# Point changes in a helical minibinder against a Sphingomonas Hpt domain

The target was an Hpt domain-containing protein from Sphingomonas, and the sequence used may cover just one domain of it. The site was a mostly helical surface where hydrophobic side chains lay among charged and polar ones.

Target sequence: MATAYRQDDENDMAAATRLCGRIAVLEADLPTLSLDRLMQRVVEIRGTARLHGLSAVVGIAAELATAIGRDGRAALIRPYLAGLREACGCAPGDDHAVHALLASISVRFAD

Starting binder, 66 residues: MSRIASIMRAVYLLAFQAEYAGDEFLKDDAKETFQELAEANPKEITPELAEEIIREAKEEFLREIQ

Structure prediction before any mutation:
């Protein structure tokens, strides 16, 4: 008897692909999102990643949620989003900006 | 309402939305995040305020599913 919420590996790959789309939409929406809505999006990403065993995504999303809750808009949101894209396997947009910002915030993934 | 309280209300609203959709993992993750935020801001977020935030999130959720 199969469990209701455990799915095959193709579903996990599809979840990672859907997360890429959600992250892209989140990045496009950033200039107009309230902090409330931003946090909801991040928690949704973390929950989906946890369900599908995407542990690097879980870790980065958790760090971003903590940063938003502590610092609000002062948090370096775009570097965390770039890290989420990399952890999901998405094609990166501008790796130079991502590398500079990640170096400044010392984000650790699935260590 | 303060910044952190507003964020916490949105997180618990997400917990109600996830419960309604049958998404138990997201519901639990949202509730865990709510608790983490309260614990990270103990001077501002009293137990009484946290209960009020949850009540406000429920009211907002009920308006959304109308």
């Amino acid at each position: 008897m199969a469990t209701a919420y455990r799915q095959d590996d193709e579903n996990d790959m599809a979840a990672a692909t859907r997360l890429c789309g959600r992250i892209a939409v989140l990045e496009a929406d950033l200039p107009t999102l309230s902090l409330d809505r931003l946090m909801q999006r991040v928690v949704e990403i973390r929950g989906t990643a946890r369900l599908h065993g995407l542990s690097a995504v879980v870790g980065i999303a958790a760090e971003l949620a903590t940063a938003i809750g502590r610092d609000g808009r002062a948090a370096l949101i775009r570097p965390y989003l770039a890290g989420l894209r990399e952890a999901c396997g998405c094609a990166p947009g501008d790796d130079h900006a991502v590398h500079a910002l990640l170096a400044s915030i010392s984000v650790r993934f699935a260590d | 309402m303060s910044r952190i309280a507003s964020i916490m209300r949105a997180v618990y609203l997400l917990a109600f939305q996830a419960e309604y959709a049958g998404d138990e993992f997201l519901k639990d993750d949202a509730k865990e995040t709510f608790q983490e935020l309260a614990e990270a801001n103990p001077k501002e977020i009293t137990p009484e305020l946290a209960e009020e935030i949850i009540r406000e999130a429920k009211e907002e959720f009920l308006r959304e599913i109308q």

The binder's first helix lay along target residues L35 to E44, while its second reached across to R46, R50 and L51. Every structure and binding call here came from prediction, and nothing was measured. Each mutant was compared with the working design, meaning the best one up to that point.

## Q17R

All told, the Q17R mutant was predicted to bind much more strongly. In helix 1, Q17 had made no steady contact with the target, and the arginine only grazed target Q40, too little to explain the gain. Q17R entered the working design.

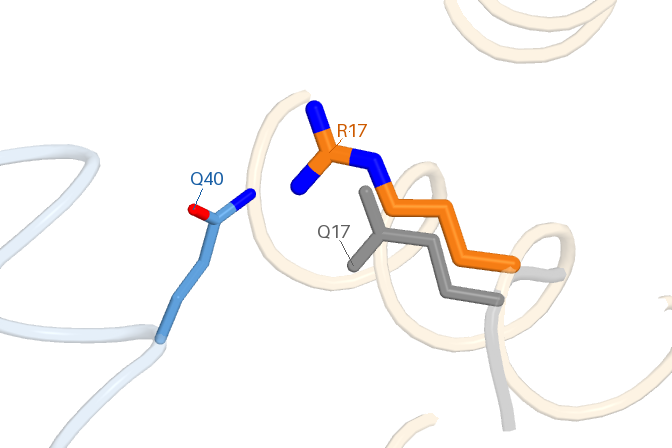
Q17R beside target Q40, with the old side chain in gray, the new one in orange and target residues in blue. The close-ups each come from a single predicted structure, whose polar contacts are dashed; only those that persist from model to model count as bonds in the text.

## I7H

Once I7H was introduced, predicted binding became much weaker. I7, in helix 1, had rested against target L35 and M39. Histidine kept L35 and hydrogen-bonded to target D36, but lost M39, and binder R3 came off L35. Polar bonds apparently could not replace the hydrophobic packing.

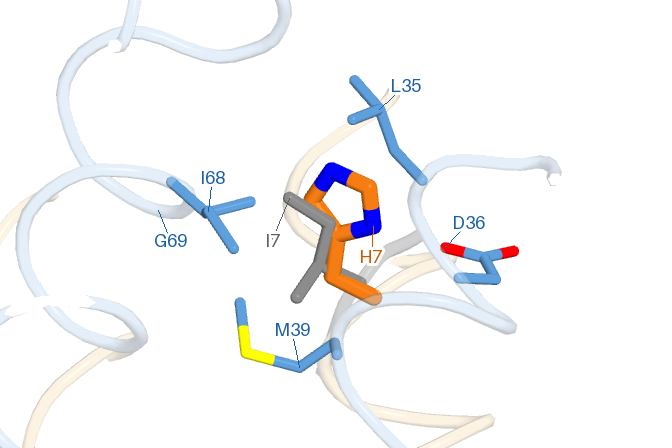
I7H with target L35, D36, M39, I68 and G69.

## V11E

My reading of the models was that V11E weakened binding sharply. This helix 1 valine had only brushed target M39. Glutamate reached target V43 and formed a salt bridge with R46, but the binder shifted. Although its A10 gained M39, its R3 and I7 left L35 and its S6 lost a hydrogen bond to D36. The new salt bridge seemed to come at the expense of the helix's seating.

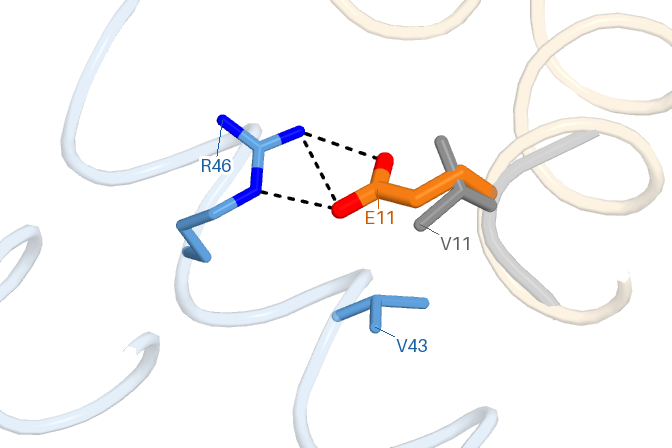
V11E with target V43 and R46, the old binder laid onto the new pose.

## D29E

With D29E made, the binder was expected to bind better. D29, in helix 2, already formed salt bridges with target R46 and R50 and touched G47. Glutamate kept all of this and also packed against both arginines, so its extra methylene probably improved the fit while preserving the charge. D29E was carried forward.

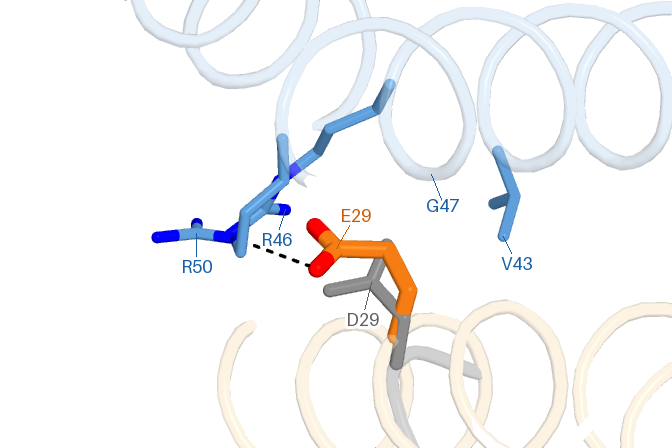
D29E with target V43, R46, G47 and R50.

## I7N

Overall, the I7N mutant bound far more weakly in the prediction. Asparagine kept target M39 and the backbone hydrogen bond to D36, and added another bond to D36, but gave up L35. Histidine and asparagine each held only part of the L35/M39 patch, suggesting that isoleucine's value lay in spanning it.

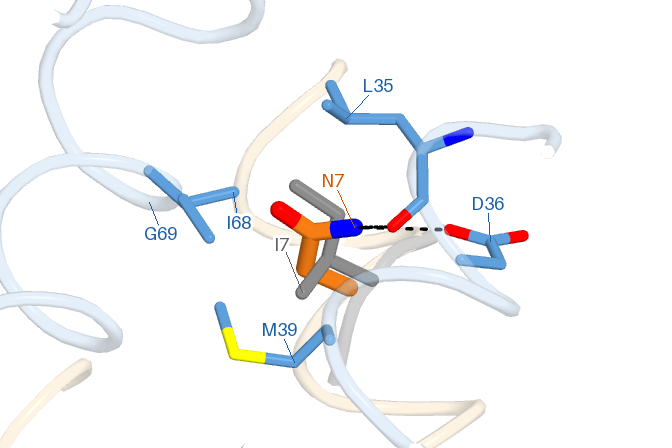
I7N with target L35, D36, M39, I68 and G69.

## L14K

Introducing L14K gave a much weaker predicted binder. L14, in helix 1, had lain across target Q40, V43 and E44. Lysine kept Q40 and made a salt bridge with E44, but lost V43. An exposed ion pair competes with water, and it probably could not repay the lost hydrophobic contact.

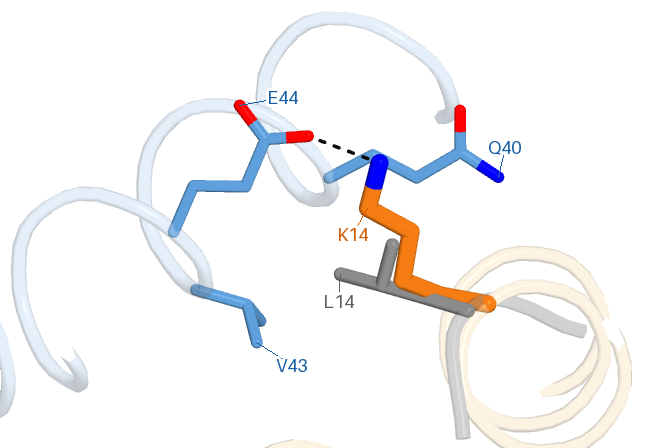
L14K with target Q40, V43 and E44.

## L14I

Going by the models, L14I weakened binding greatly. Isoleucine held target Q40 and V43 but no longer touched E44. It is about as hydrophobic as leucine but branches closer to the backbone, so shape appeared to matter here too.

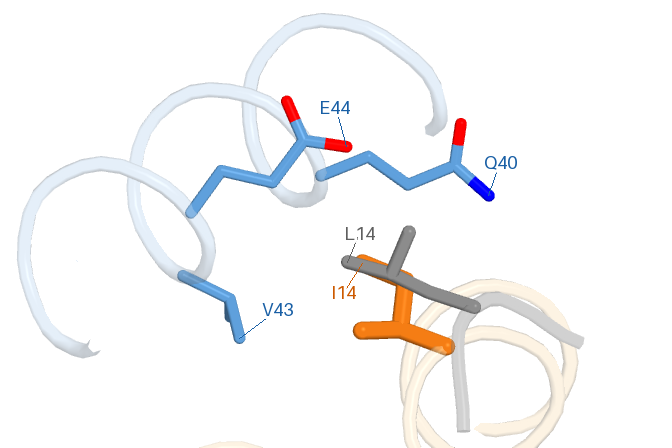
L14I with target Q40, V43 and E44.

## F25N

With F25N in place, the binder was predicted to bind better. The helix 2 phenylalanine had leaned on target L51. Asparagine kept that contact and added a hydrogen bond to the backbone of target G47, which plausibly explained the gain, since glycine leaves the neighboring backbone accessible. F25N joined Q17R/D29E in the working design.

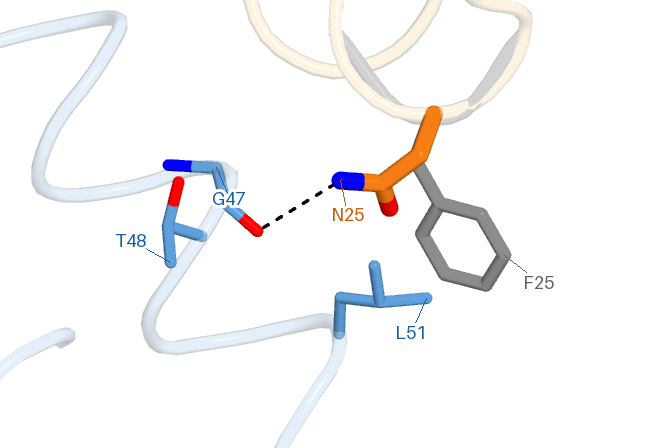
F25N with target G47, T48 and L51.

## L14K with N25 present

All told, L14K was computed to bind far more weakly on this background. Leucine had still covered target Q40, V43 and E44, whereas the lysine mutant could not be placed reliably on the target. That left no contacts to interpret, but the outcome agreed with the earlier lysine result.

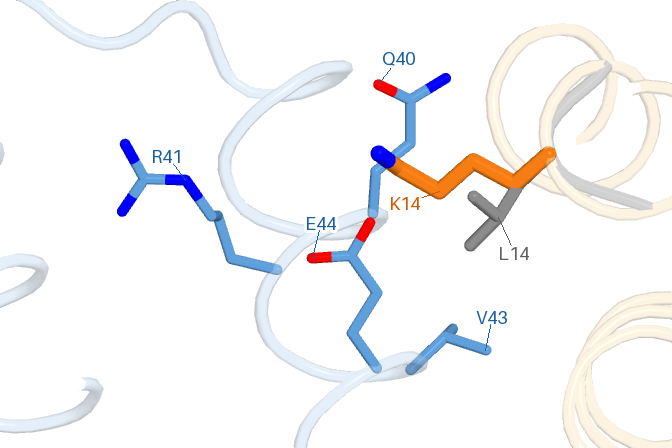
L14K laid onto the earlier design's pose, with target Q40, R41, V43 and E44.

## A10Q

Once A10Q went in, predicted binding fell steeply. A10, in helix 1, had sat against target D36 and Q40, with a backbone hydrogen bond to Q40. Glutamine kept only D36. Binder S6 and I7 also lost their hydrogen bonds to D36, and V11 left target V43. The larger side chain likely held the helix away from the surface.

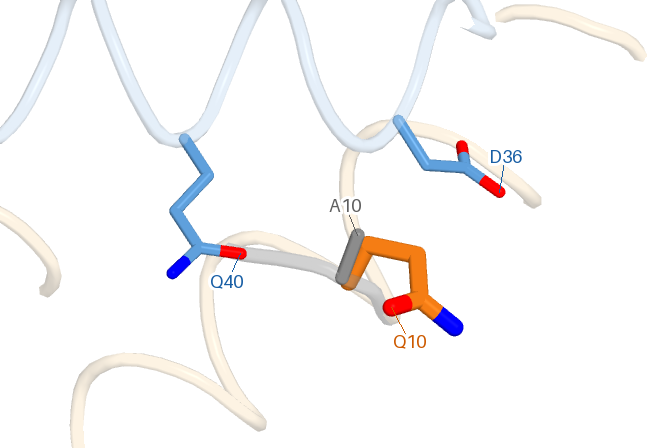
A10Q with target D36 and Q40.

## A30D

I took the prediction for A30D to mean much weaker binding. The helix 2 alanine had made only glancing contact with target V43, and the mutant had no dependable binding arrangement. A larger, charged group may have fitted poorly beside that valine, though there were no contacts to confirm it.

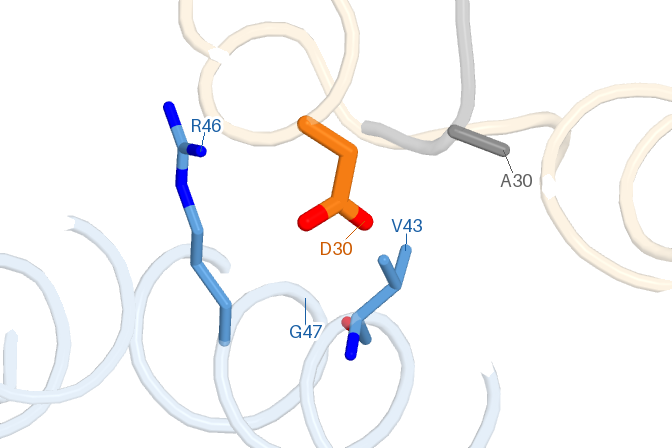
A30D laid onto the earlier design's pose, with target V43, R46 and G47.

## R3K

With R3K made, the binder was expected to bind about equally well. Near the start of helix 1, R3 had touched target L35 and G72 and hydrogen-bonded to the backbone of R70. Lysine made no lasting contact, so those interactions apparently contributed little. The working design kept R3.

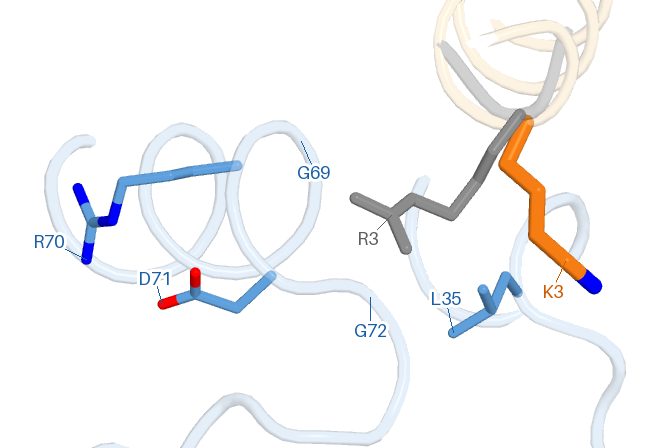
R3K with target L35, G69, R70, D71 and G72.

## E32R

On balance, the E32R mutant bound much the same in the prediction. E32, in helix 2, had formed salt bridges with target R46 and R50. Arginine lost them and lay against R50, bringing like charges together. The contacts did not explain this tolerance, though binder E29 and E36 may have been sufficient partners for the target's arginines. E32 stayed.

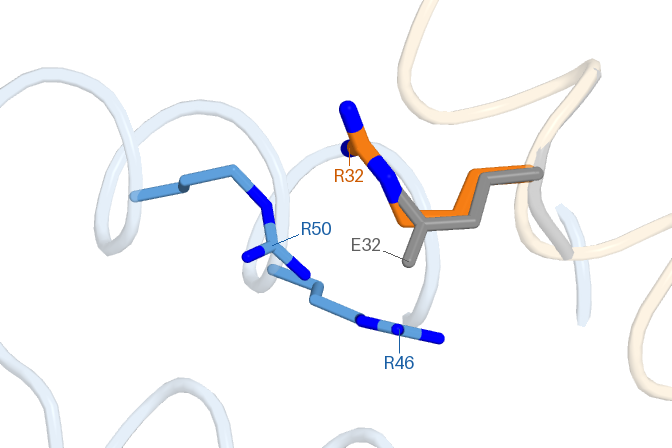
E32R with target R46 and R50.

## E29K

Introducing E29K made the binder a far weaker one in the models. Glutamate had packed against target V43, R46, G47 and R50 and paired with both arginines, while the lysine mutant had no trustworthy placement. Repulsion was the likely cause, with position 29 evidently more sensitive to charge reversal than position 32.

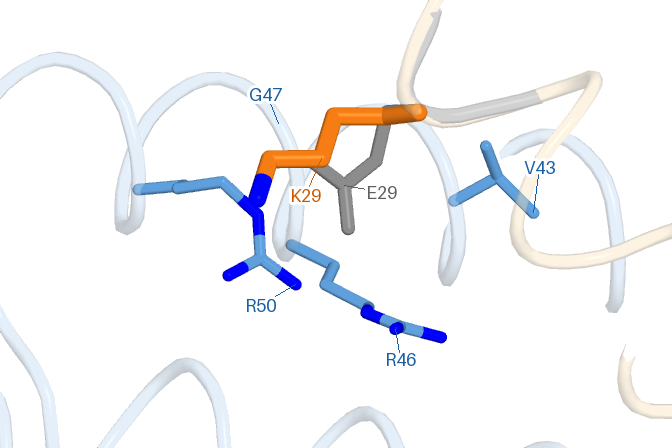
E29K laid onto the earlier design's pose, with target V43, R46, G47 and R50.

## R3N

As far as the models could tell, R3N left binding essentially unchanged. Like lysine, asparagine gave up the contacts with target L35, R70 and G72. Even the positive charge therefore seemed dispensable, but without a gain the change was not kept.

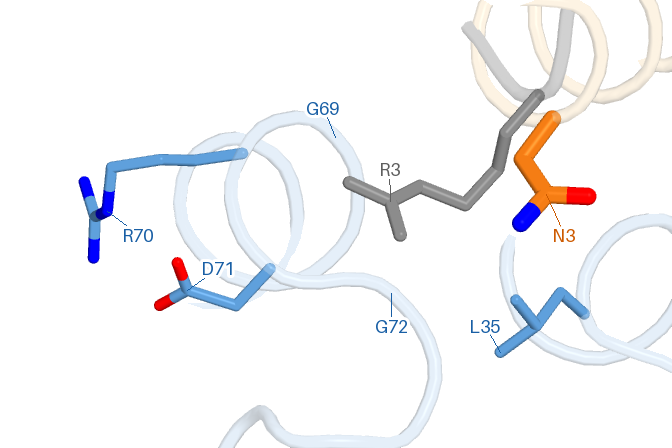
R3N with target L35, G69, R70, D71 and G72.

## I4L

With I4L in place, the binder was predicted to bind about as well as before. Both side chains rested on target G69, and this helix 1 contact seemed indifferent to the branching that had mattered at position 14. I4 was retained.

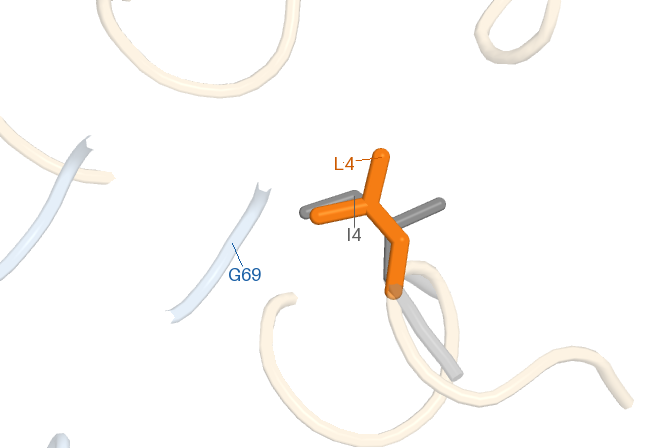
I4L with target G69.

## L14Y

All told, the L14Y mutant was predicted to bind more weakly, though the drop was smaller than with lysine or isoleucine. Tyrosine kept target Q40, V43 and E44 and added a hydrogen bond to E44. Elsewhere, binder I7 gained target I68, but the hydrogen bonds from S6 and I7 to D36 and from A10 to Q40 disappeared. The bulky ring probably disturbed how helix 1 sat.

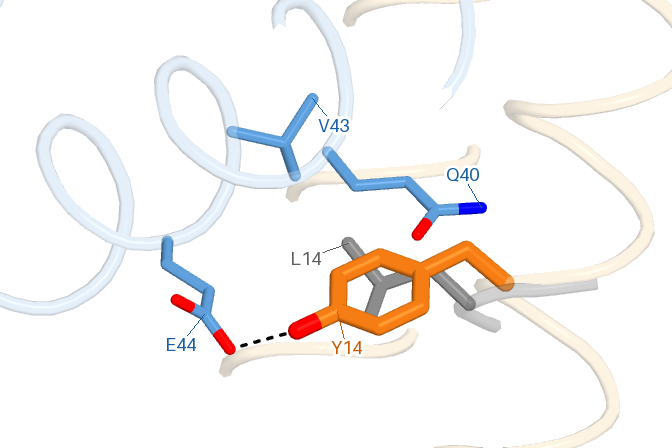
L14Y with target Q40, V43 and E44.

## What this target wanted from a binder

The best design was Q17R/F25N/D29E. It had a confidently modelled interface and was predicted to bind far better than the starting binder.

Final sequence: MSRIASIMRAVYLLAFRAEYAGDENLKDEAKETFQELAEANPKEITPELAEEIIREAKEEFLREIQ

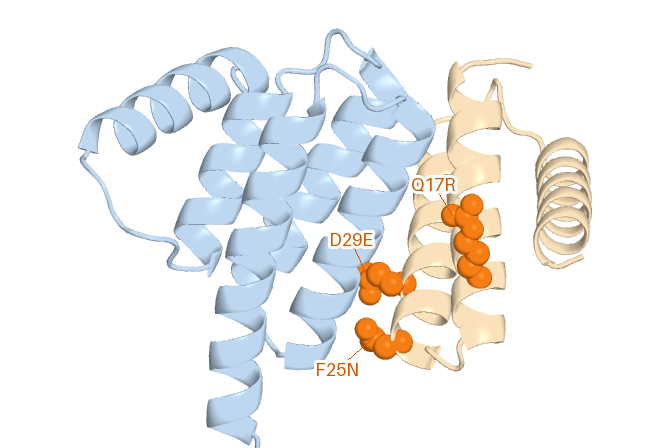
The final complex, with the target in pale blue, the binder in pale orange and the side chains changed by Q17R/F25N/D29E as orange spheres.

On helix 1, the predictions favored a close hydrophobic fit: I7 across target L35 and M39, a small A10 against D36 and Q40, V11 by M39 and V43, and leucine specifically at 14, covering Q40, V43 and E44. They also favored arginine at 17, for reasons the contacts left unclear.

On helix 2, they favored glutamate at 29 against target R46 and R50, asparagine at 25 bonding to the G47 backbone, and alanine over aspartate at 30. Binder L26, T33, E36 and L37 also touched the target but were never varied. Positions 3, 4 and 32 tolerated the changes tried.

The predictions argued against polar residues at 7, extra bulk at 10 or 14, charge at 11, 14 or 30, and a positive residue at 29. New hydrogen bonds and salt bridges did not pay when they cost existing packing or unseated helix 1.